Mutations in a minibinder against a nuclear transport factor 2 family protein

The target is a nuclear transport factor 2 family protein from Actinomycetes.

Target sequence: MSIAPATDLEKLADRYVEAYNTGDYDSLQELLDENVRMRHFPRGVDNSGSRPAIQMMRDFTAILPDKGFSKRSLIKQVSPDSVVIRHVWGGTPLADVPGFGEKGKLIALELATFMTFAEGRLVDYQDFG

Starting binder sequence: VDYEELFDEYSLPELLEIFGRAYRLTQEAAAENPDVVGDFDVDVDVEFKGRVYRFRYLIRRVR

Backbone model:
Amino acid sequence: MSIAPATDLEKLADRYVEAYNTGDYDSLQELLDENVRMRHFPRGVDNSGSRPAIQMMRDFTAILPDKGFSKRSLIKQVSPDSVVIRHVWGGTPLADVPGFGEKGKLIALELATFMTFAEGRLVDYQDFG
Amino acid sequence: VDYEELFDEYSLPELLEIFGRAYRLTQEAAAENPDVVGDFDVDVDVEFKGRVYRFRYLIRRVR
């Protein structure tokens, strides 16, 4: 089982993770479908739209400047249009975030992240963890 | 649970059902313990197609 992407779709999912980790919001805007649905089950978040999704990522940068995905253990295309990644999302908050994290305490969510693409754009994102 | 085994064995709809059931069971277990504050682990078992898969999730609850 590989942590490096092999298929074209796995490479597309990998580009999403790289863009997220580097704060490359121009690339993220290109990768997300305008009406993408993003569900983060550990946080109870269910949002639609690329603009709100990117704005939330920008807002998190202020509170979690070290946020990112790390420790990938698996990337695998599981259908013609979908990829799953096992990895960790985390960061250390600069301030308390009610219901989510404490100032100075590392957040580490071990996730299974499912990404579904259409026409080269992310249309559905679900992470469980 | 062995994630490599799950992802090798099941189709995407099956995987989403398994993970969705695990999530719902975790929410039910958390609801059964409304007065617990702080971090605690919840183990949930998902039976799917004759096999039982155990997931362990960390629940973080603040008041």

All structures and binding effects described here are inferred by computation, and none has been observed experimentally.

With Leu12→Lys and Asn33→Arg in the binder, predicted binding improves greatly over the starting design. Leu12, in helix 2, packs against the target's Val78, Ser79, Ser82 and Phe114. Lysine gives up Phe114 but keeps the rest, hydrogen-bonds to the target's Ser82 and Thr116, and forms a backbone-to-backbone hydrogen bond with Val78. Its long stem and polar tip appear to suit this mixed surface. Binder loop position 33 has no steady contact before or after, so lysine is the likelier contributor, though neither mutation is tested alone. Both enter the baseline, the best design so far.

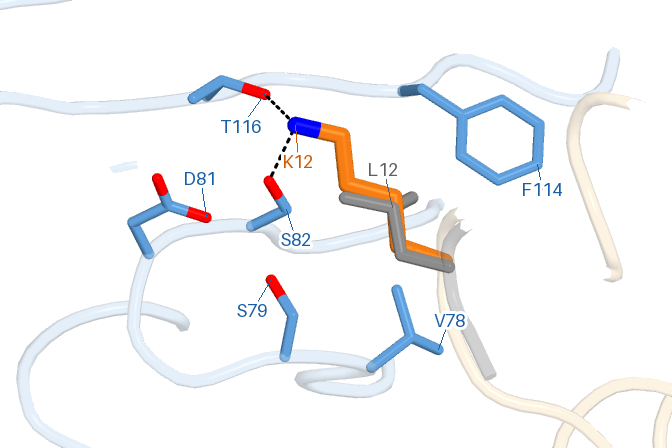
Leu12→Lys, with the old side chain in gray, the new one in orange and target residues including Val78, Ser82 and Thr116 in blue. In every panel, a dashed line is a polar contact in that particular model; only those that persist from model to model count as bonds in the text.

The design carrying Phe7→Tyr and Lys12→His is predicted to underperform the baseline by a wide margin. In the baseline, Phe7 of helix 1 rests on the target's Leu74 and Val84. Tyrosine brings a hydroxyl to that nonpolar patch, while histidine may be too short to replace lysine's hydrogen bonds. No reliable complex emerges to distinguish these effects.

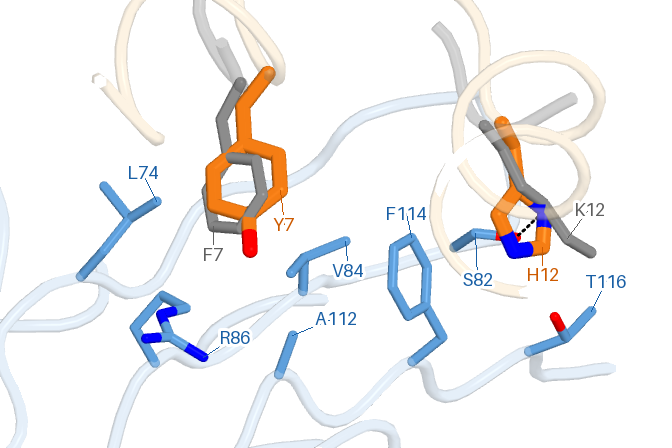
Phe7→Tyr and Lys12→His with target residues including Leu74, Ser82, Val84 and Thr116.

Variant Lys12→Ala behaves as a severely compromised binder in the prediction and has no dependable placement on the target. Alanine lacks both the stem that lies along the target's Val78 and the amino group that reaches Ser82 and Thr116. This single mutation shows how much the baseline relies on its lysine.

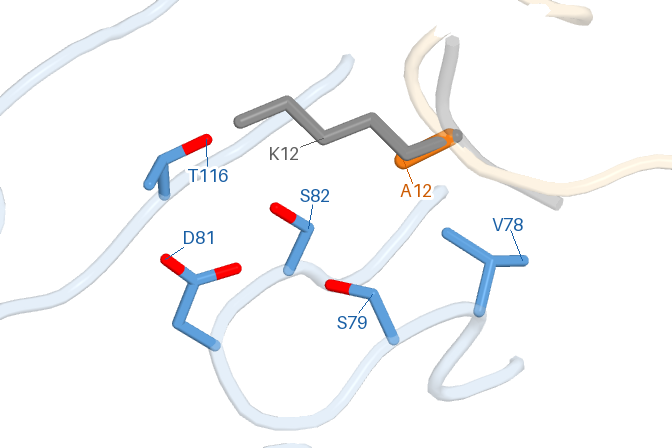
Lys12→Ala with the target's Val78, Ser79, Asp81, Ser82 and Thr116.

For Leu16→Ile, computed binding gets much worse. Leu16, in helix 2, packs against the target's Phe114 and Phe128, and the mutant's position on the target is uncertain. Isoleucine is equally large and nonpolar but branches nearer the backbone, which suggests that shape matters at these rings.

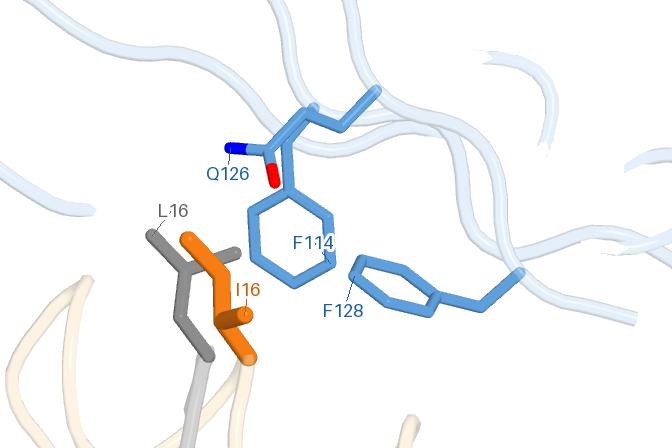
Leu16→Ile with the target's Phe114, Gln126 and Phe128.

A binder with Tyr3→Lys and Ser11→Ile falls far short of the baseline in modelled binding, without a credible bound structure. Tyr3 in helix 1 lies against the target's Arg86, where lysine would bring like charges together. Ser11, in a binder loop, only grazes the target's Val78, and isoleucine adds bulk there. Either could be responsible.

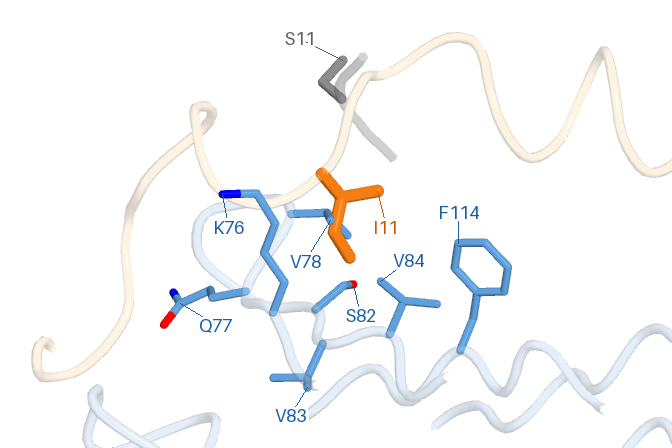
Ser11→Ile, overlaid on the baseline's pose, with target residues including Lys76, Val78 and Val84.

The Lys12→Arg, Phe19→Gln variant is predicted to be a much poorer binder, and its docking is unresolved. Arginine keeps the charge, but its broad tip may not fit between the target's Ser82 and Thr116. Glutamine puts a polar amide where Phe19 of helix 2 covers the target's Ala112, Phe114 and Phe128. The pairing leaves arginine's own effect unknown.

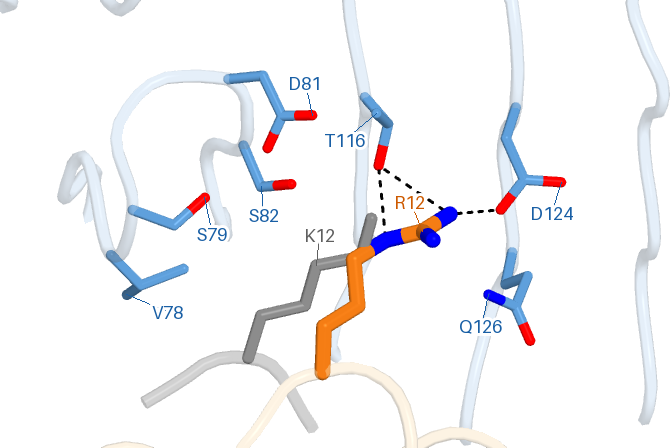
Lys12→Arg with target residues including Asp81, Ser82, Thr116 and Asp124.

With Leu15→Phe, expected binding drops sharply. Leu15, in helix 2, fits against the target's Val78 and Phe114. No convincing complex forms with phenylalanine, whose larger, rigid ring plausibly crowds this spot.

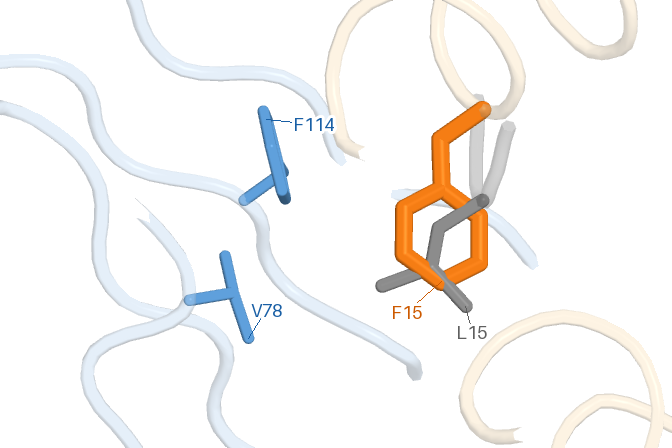
Leu15→Phe with the target's Val78 and Phe114.

The design combining Phe19→Ala and Asp39→Glu is computed to trail the baseline badly and cannot be placed with confidence. Alanine removes the ring that covers the target's Ala112, Phe114 and Phe128. Asp39, in binder strand 1, makes only marginal contact with the target's Lys105, so the lost ring is the more probable cause.

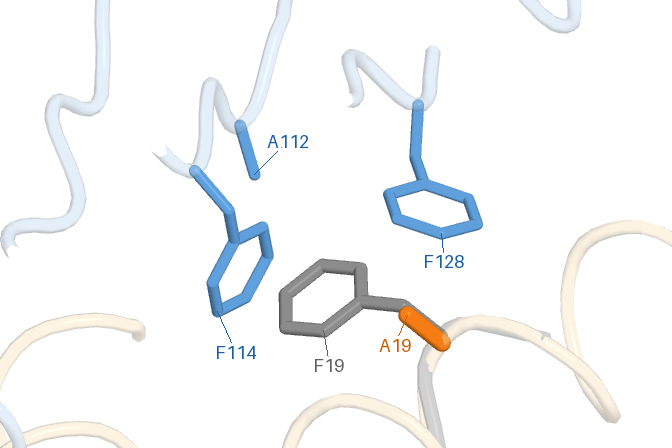
Phe19→Ala, overlaid on the baseline's pose, with the target's Ala112, Phe114 and Phe128.

Variant Glu4→Arg is a far weaker binder in the model, with no trustworthy pose. Glu4, in helix 1, packs on the target's Leu74, a modest contact that does not explain the loss. Charge reversal may be unfavorable on a helix that faces the target's Lys76 and Arg86.

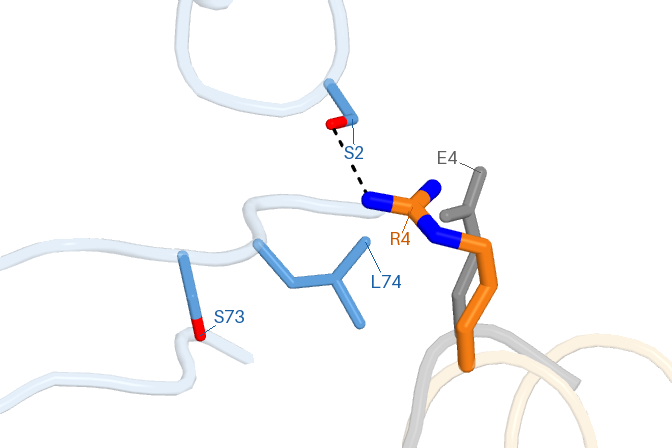
Glu4→Arg with the target's Ser2, Ser73 and Leu74.

When Phe19→Leu is paired with Gly20→Ser, predicted binding deteriorates greatly and the bound arrangement becomes uncertain. Leucine remains nonpolar but offers the target's Ala112, Phe114 and Phe128 less surface than a ring does. Serine adds a side chain where Gly20 of helix 2 just brushes the target's Phe128. Both could disturb the same patch.

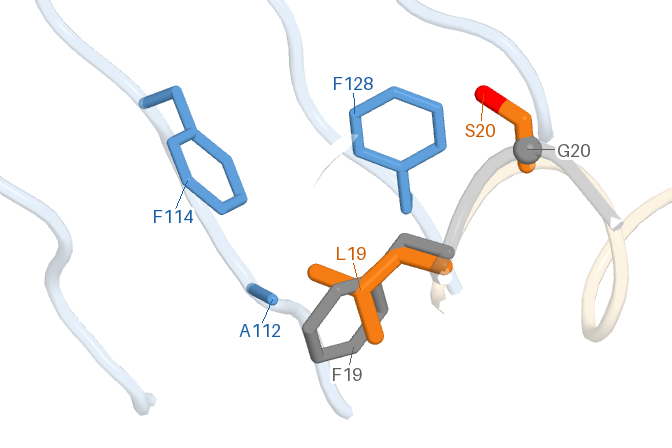
Phe19→Leu and Gly20→Ser with the target's Ala112, Phe114 and Phe128.

Carrying Glu4→Met and Leu16→Trp, the binder is expected to perform far below the baseline, and no reliable complex is found. Methionine removes the charge beside the target's Leu74, and tryptophan may be too bulky for leucine's place against the target's Phe114 and Phe128. Their separate contributions are unknown.

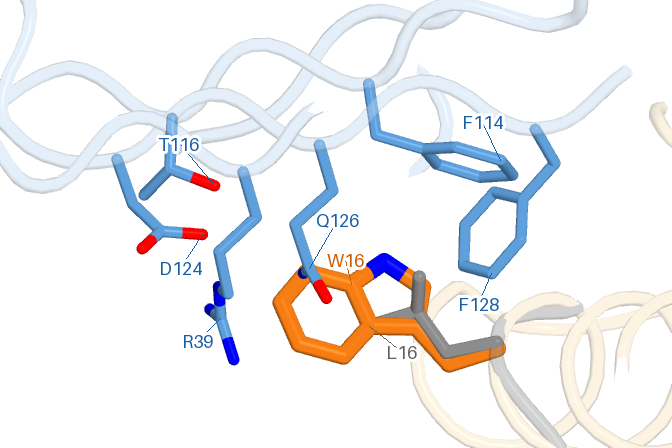
Leu16→Trp, overlaid on the baseline's pose, with target residues including Phe114, Gln126 and Phe128.

The Ser11→Asp, Tyr57→Phe variant behaves as a heavily compromised binder in the prediction. Aspartate skims the target's Val78 as serine does, and phenylalanine in strand 2 packs on the target's Gly129 as tyrosine does. A like-charge approach between the binder's Arg60 and the target's Lys105 disappears, which should if anything help. The contacts do not explain this result.

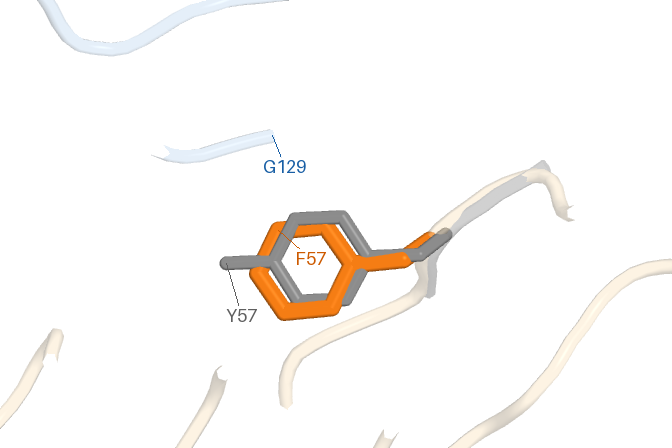
Tyr57→Phe with the target's Gly129.

For Leu15→Ile with Tyr57→Lys, modelled binding gets much worse, and the binder has no well-defined placement. Isoleucine reshapes the side chain that meets the target's Val78 and Phe114, while lysine replaces the ring at the target's Gly129 with a flexible, charged chain. The sensitivity of binder position 15 to phenylalanine makes isoleucine a suspect, without clearing lysine.

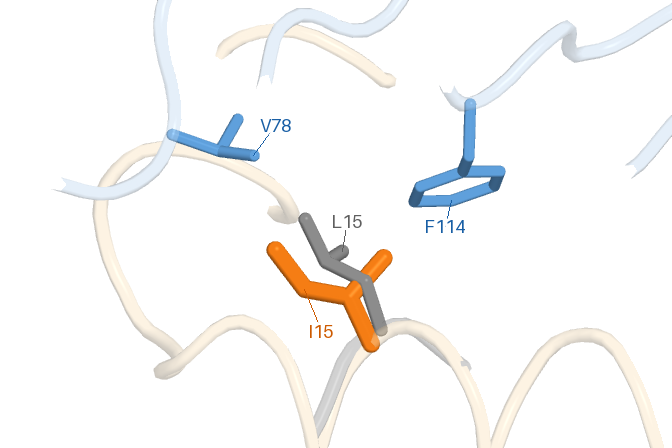
Leu15→Ile with the target's Val78 and Phe114.

The design with Tyr23→Gln and Asp39→Glu is predicted to outperform the baseline. Tyr23, in helix 2, packs on the target's Phe41. Glutamine keeps that contact and adds a hydrogen bond to the backbone of the target's Gly129. Glu39 stays as marginal to the target's Lys105 as aspartate was, and the like-charge approach of binder Arg60 to Lys105 disappears. The new hydrogen bond is a plausible source of the gain, though it is not isolated. Both mutations join the baseline.

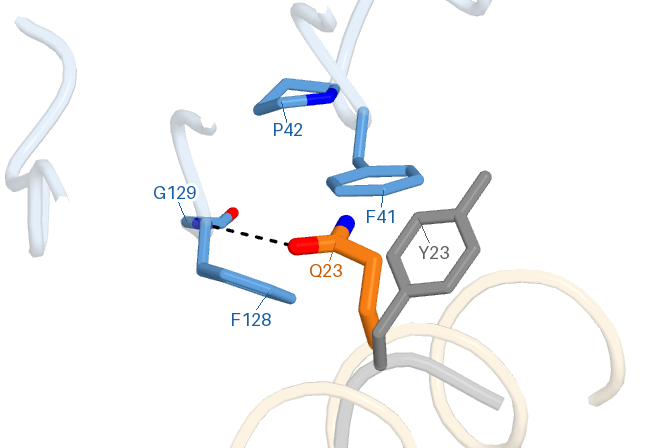
Tyr23→Gln with the target's Phe41, Pro42, Phe128 and Gly129.

Variant Tyr3→Trp, Phe7→Tyr is computed to be a much poorer binder. In the current baseline, Tyr3 both packs on and hydrogen-bonds to the target's Arg86, and tryptophan keeps only the packing. Tyr7 retains the target's Leu74 and Val84, and adds contact with Arg86 and a backbone hydrogen bond involving Lys76. These additions evidently do not compensate, perhaps because the bond from Tyr3 matters more or the new hydroxyl is poorly accommodated.

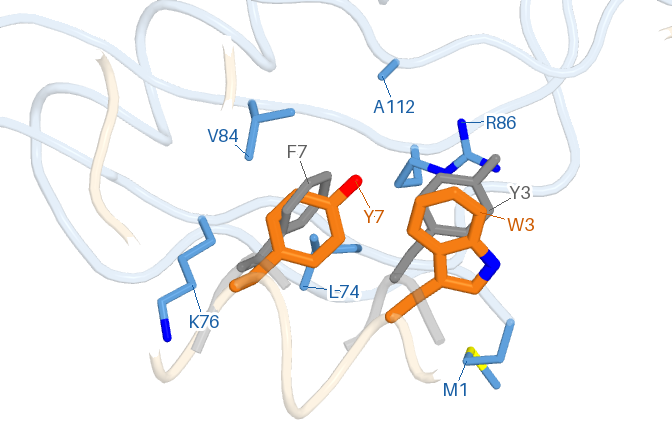
Tyr3→Trp and Phe7→Tyr with target residues including Leu74, Lys76, Val84 and Arg86.

With Lys12→Leu and Gln23→Phe, predicted binding falls steeply and no dependable pose remains. By this stage Lys12 also forms a salt bridge with the target's Asp81. Leucine can supply neither that nor the hydrogen bonds to the target's Ser82 and Thr116, and phenylalanine cannot replace glutamine's bond to the target's Gly129. Losing polar anchors at both ends of helix 2 probably accounts for the decline.

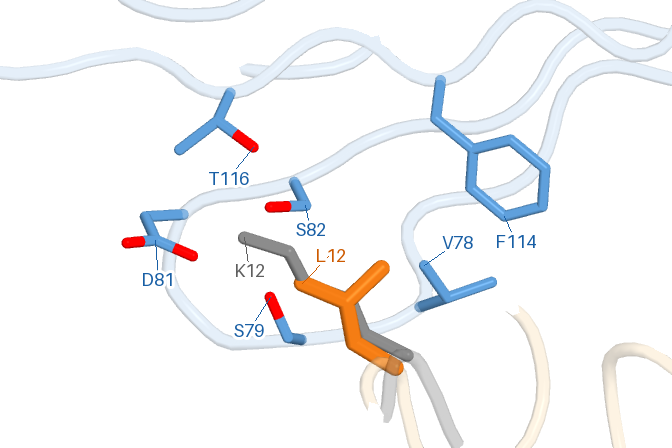
Lys12→Leu with target residues including Val78, Asp81, Ser82 and Thr116.

The binder carrying Gly20→Met underperforms the baseline greatly in the model. Where glycine scarcely meets the target's Phe128, methionine packs on both Phe41 and Phe128, but the hydrogen bond from binder Tyr3 to the target's Arg86 is lost. The added bulk may shift the binder at the expense of contacts elsewhere.

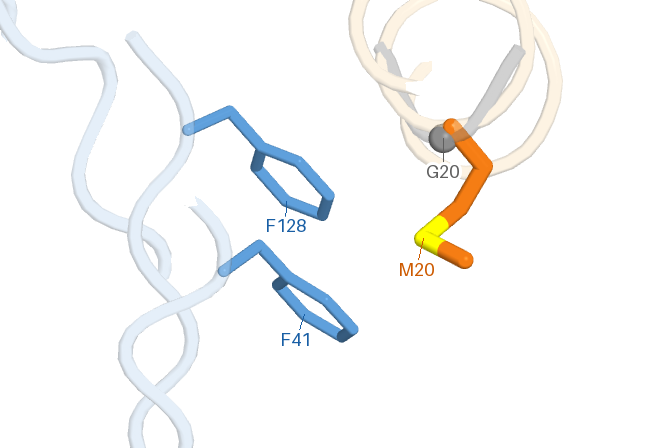
Gly20→Met with the target's Phe41 and Phe128.

Variant Tyr57→Gln behaves as an improved binder in the prediction. Tyrosine only packs against the target's Gly129, whereas glutamine hydrogen-bonds to its backbone. A glycine offers a ring little to pack on, so an amide that engages the main chain seems the better partner. The mutation is carried into the baseline.

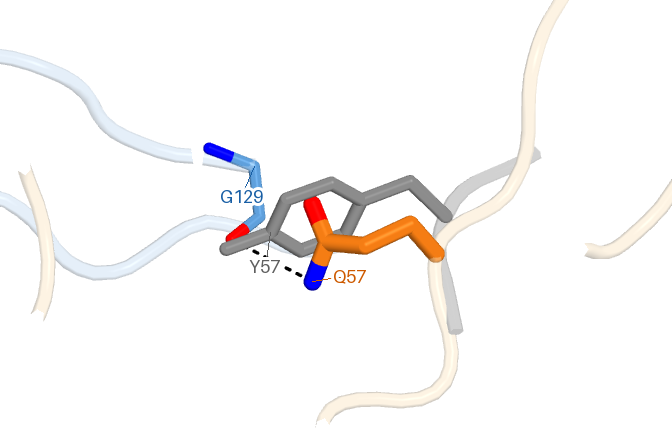
Tyr57→Gln with the target's Gly129.

For Tyr3→Glu with Arg63→Tyr, expected binding gets much worse. Glu3 still packs on the target's Arg86 and trades the hydrogen bond for a salt bridge, and binder Phe7 gains contact with Arg86. At the binder's tail, Tyr63 loses arginine's faint contact with the target's Pro98 and Gly99. Binder Arg60 and Val62 also lose their hydrogen bond and packing, respectively, with the target's Phe100, and Lys12 loses its backbone bond to the target's Val78. These scattered losses appear to outweigh the salt bridge, but cannot be assigned to either mutation.

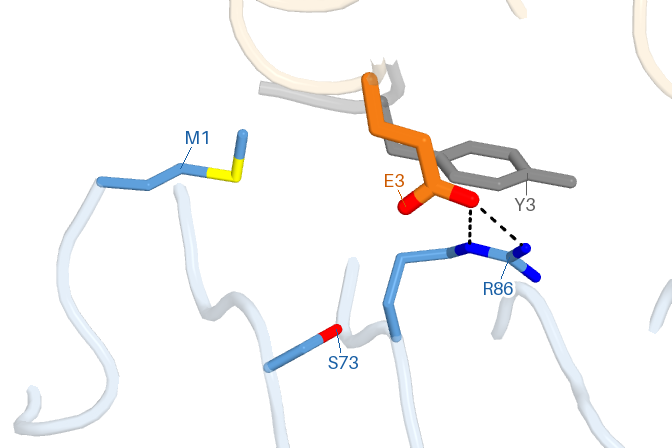
Tyr3→Glu with the target's Met1, Ser73 and Arg86.

The best design overall carries Leu12→Lys, Asn33→Arg, Tyr23→Gln, Asp39→Glu and Tyr57→Gln. It is predicted to bind far better than the starting design, and its interface is modelled with confidence.

Final binder sequence: VDYEELFDEYSKPELLEIFGRAQRLTQEAAAERPDVVGEFDVDVDVEFKGRVYRFRQLIRRVR

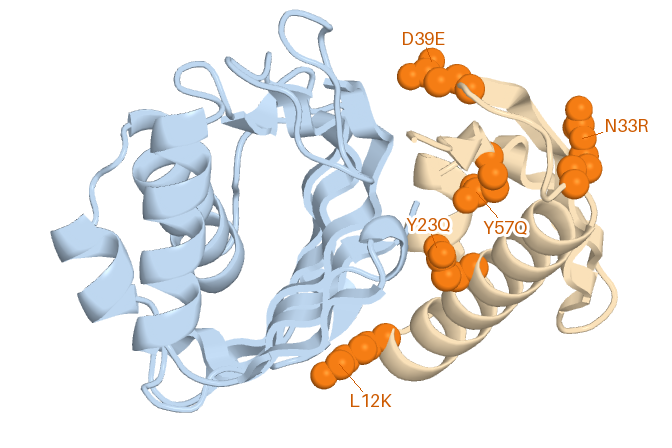
The final complex, with the target in pale blue, the binder in pale orange and the side chains that differ from the start as orange spheres.

The predictions favor a closely fitted nonpolar core on binder helix 2, with Leu15, Leu16 and Phe19 covering the target's Val78, Ala112, Phe114 and Phe128, and glycine staying at binder position 20. Around this core they favor long polar side chains: binder Lys12 for the target's Asp81, Ser82 and Thr116, and glutamines at binder positions 23 and 57 for the backbone of the target's Gly129.

On helix 1, the favored design keeps Tyr3 at the target's Arg86, Glu4 at Met1 and Leu74, Phe7 on Leu74 and Val84, and Asp8 in a salt bridge with Lys76. Binder Arg60 and Val62 hold the target's loop around Phe100, although these positions, like Asp8, are never mutated. The predictions argue against shortening Lys12, reshaping the core leucines, enlarging Gly20 or reversing the charge of Glu4 and, less certainly because the evidence comes from paired mutations, against replacing Tyr3 or Phe19. They also disfavor gaining a local contact at the cost of established hydrogen bonds elsewhere.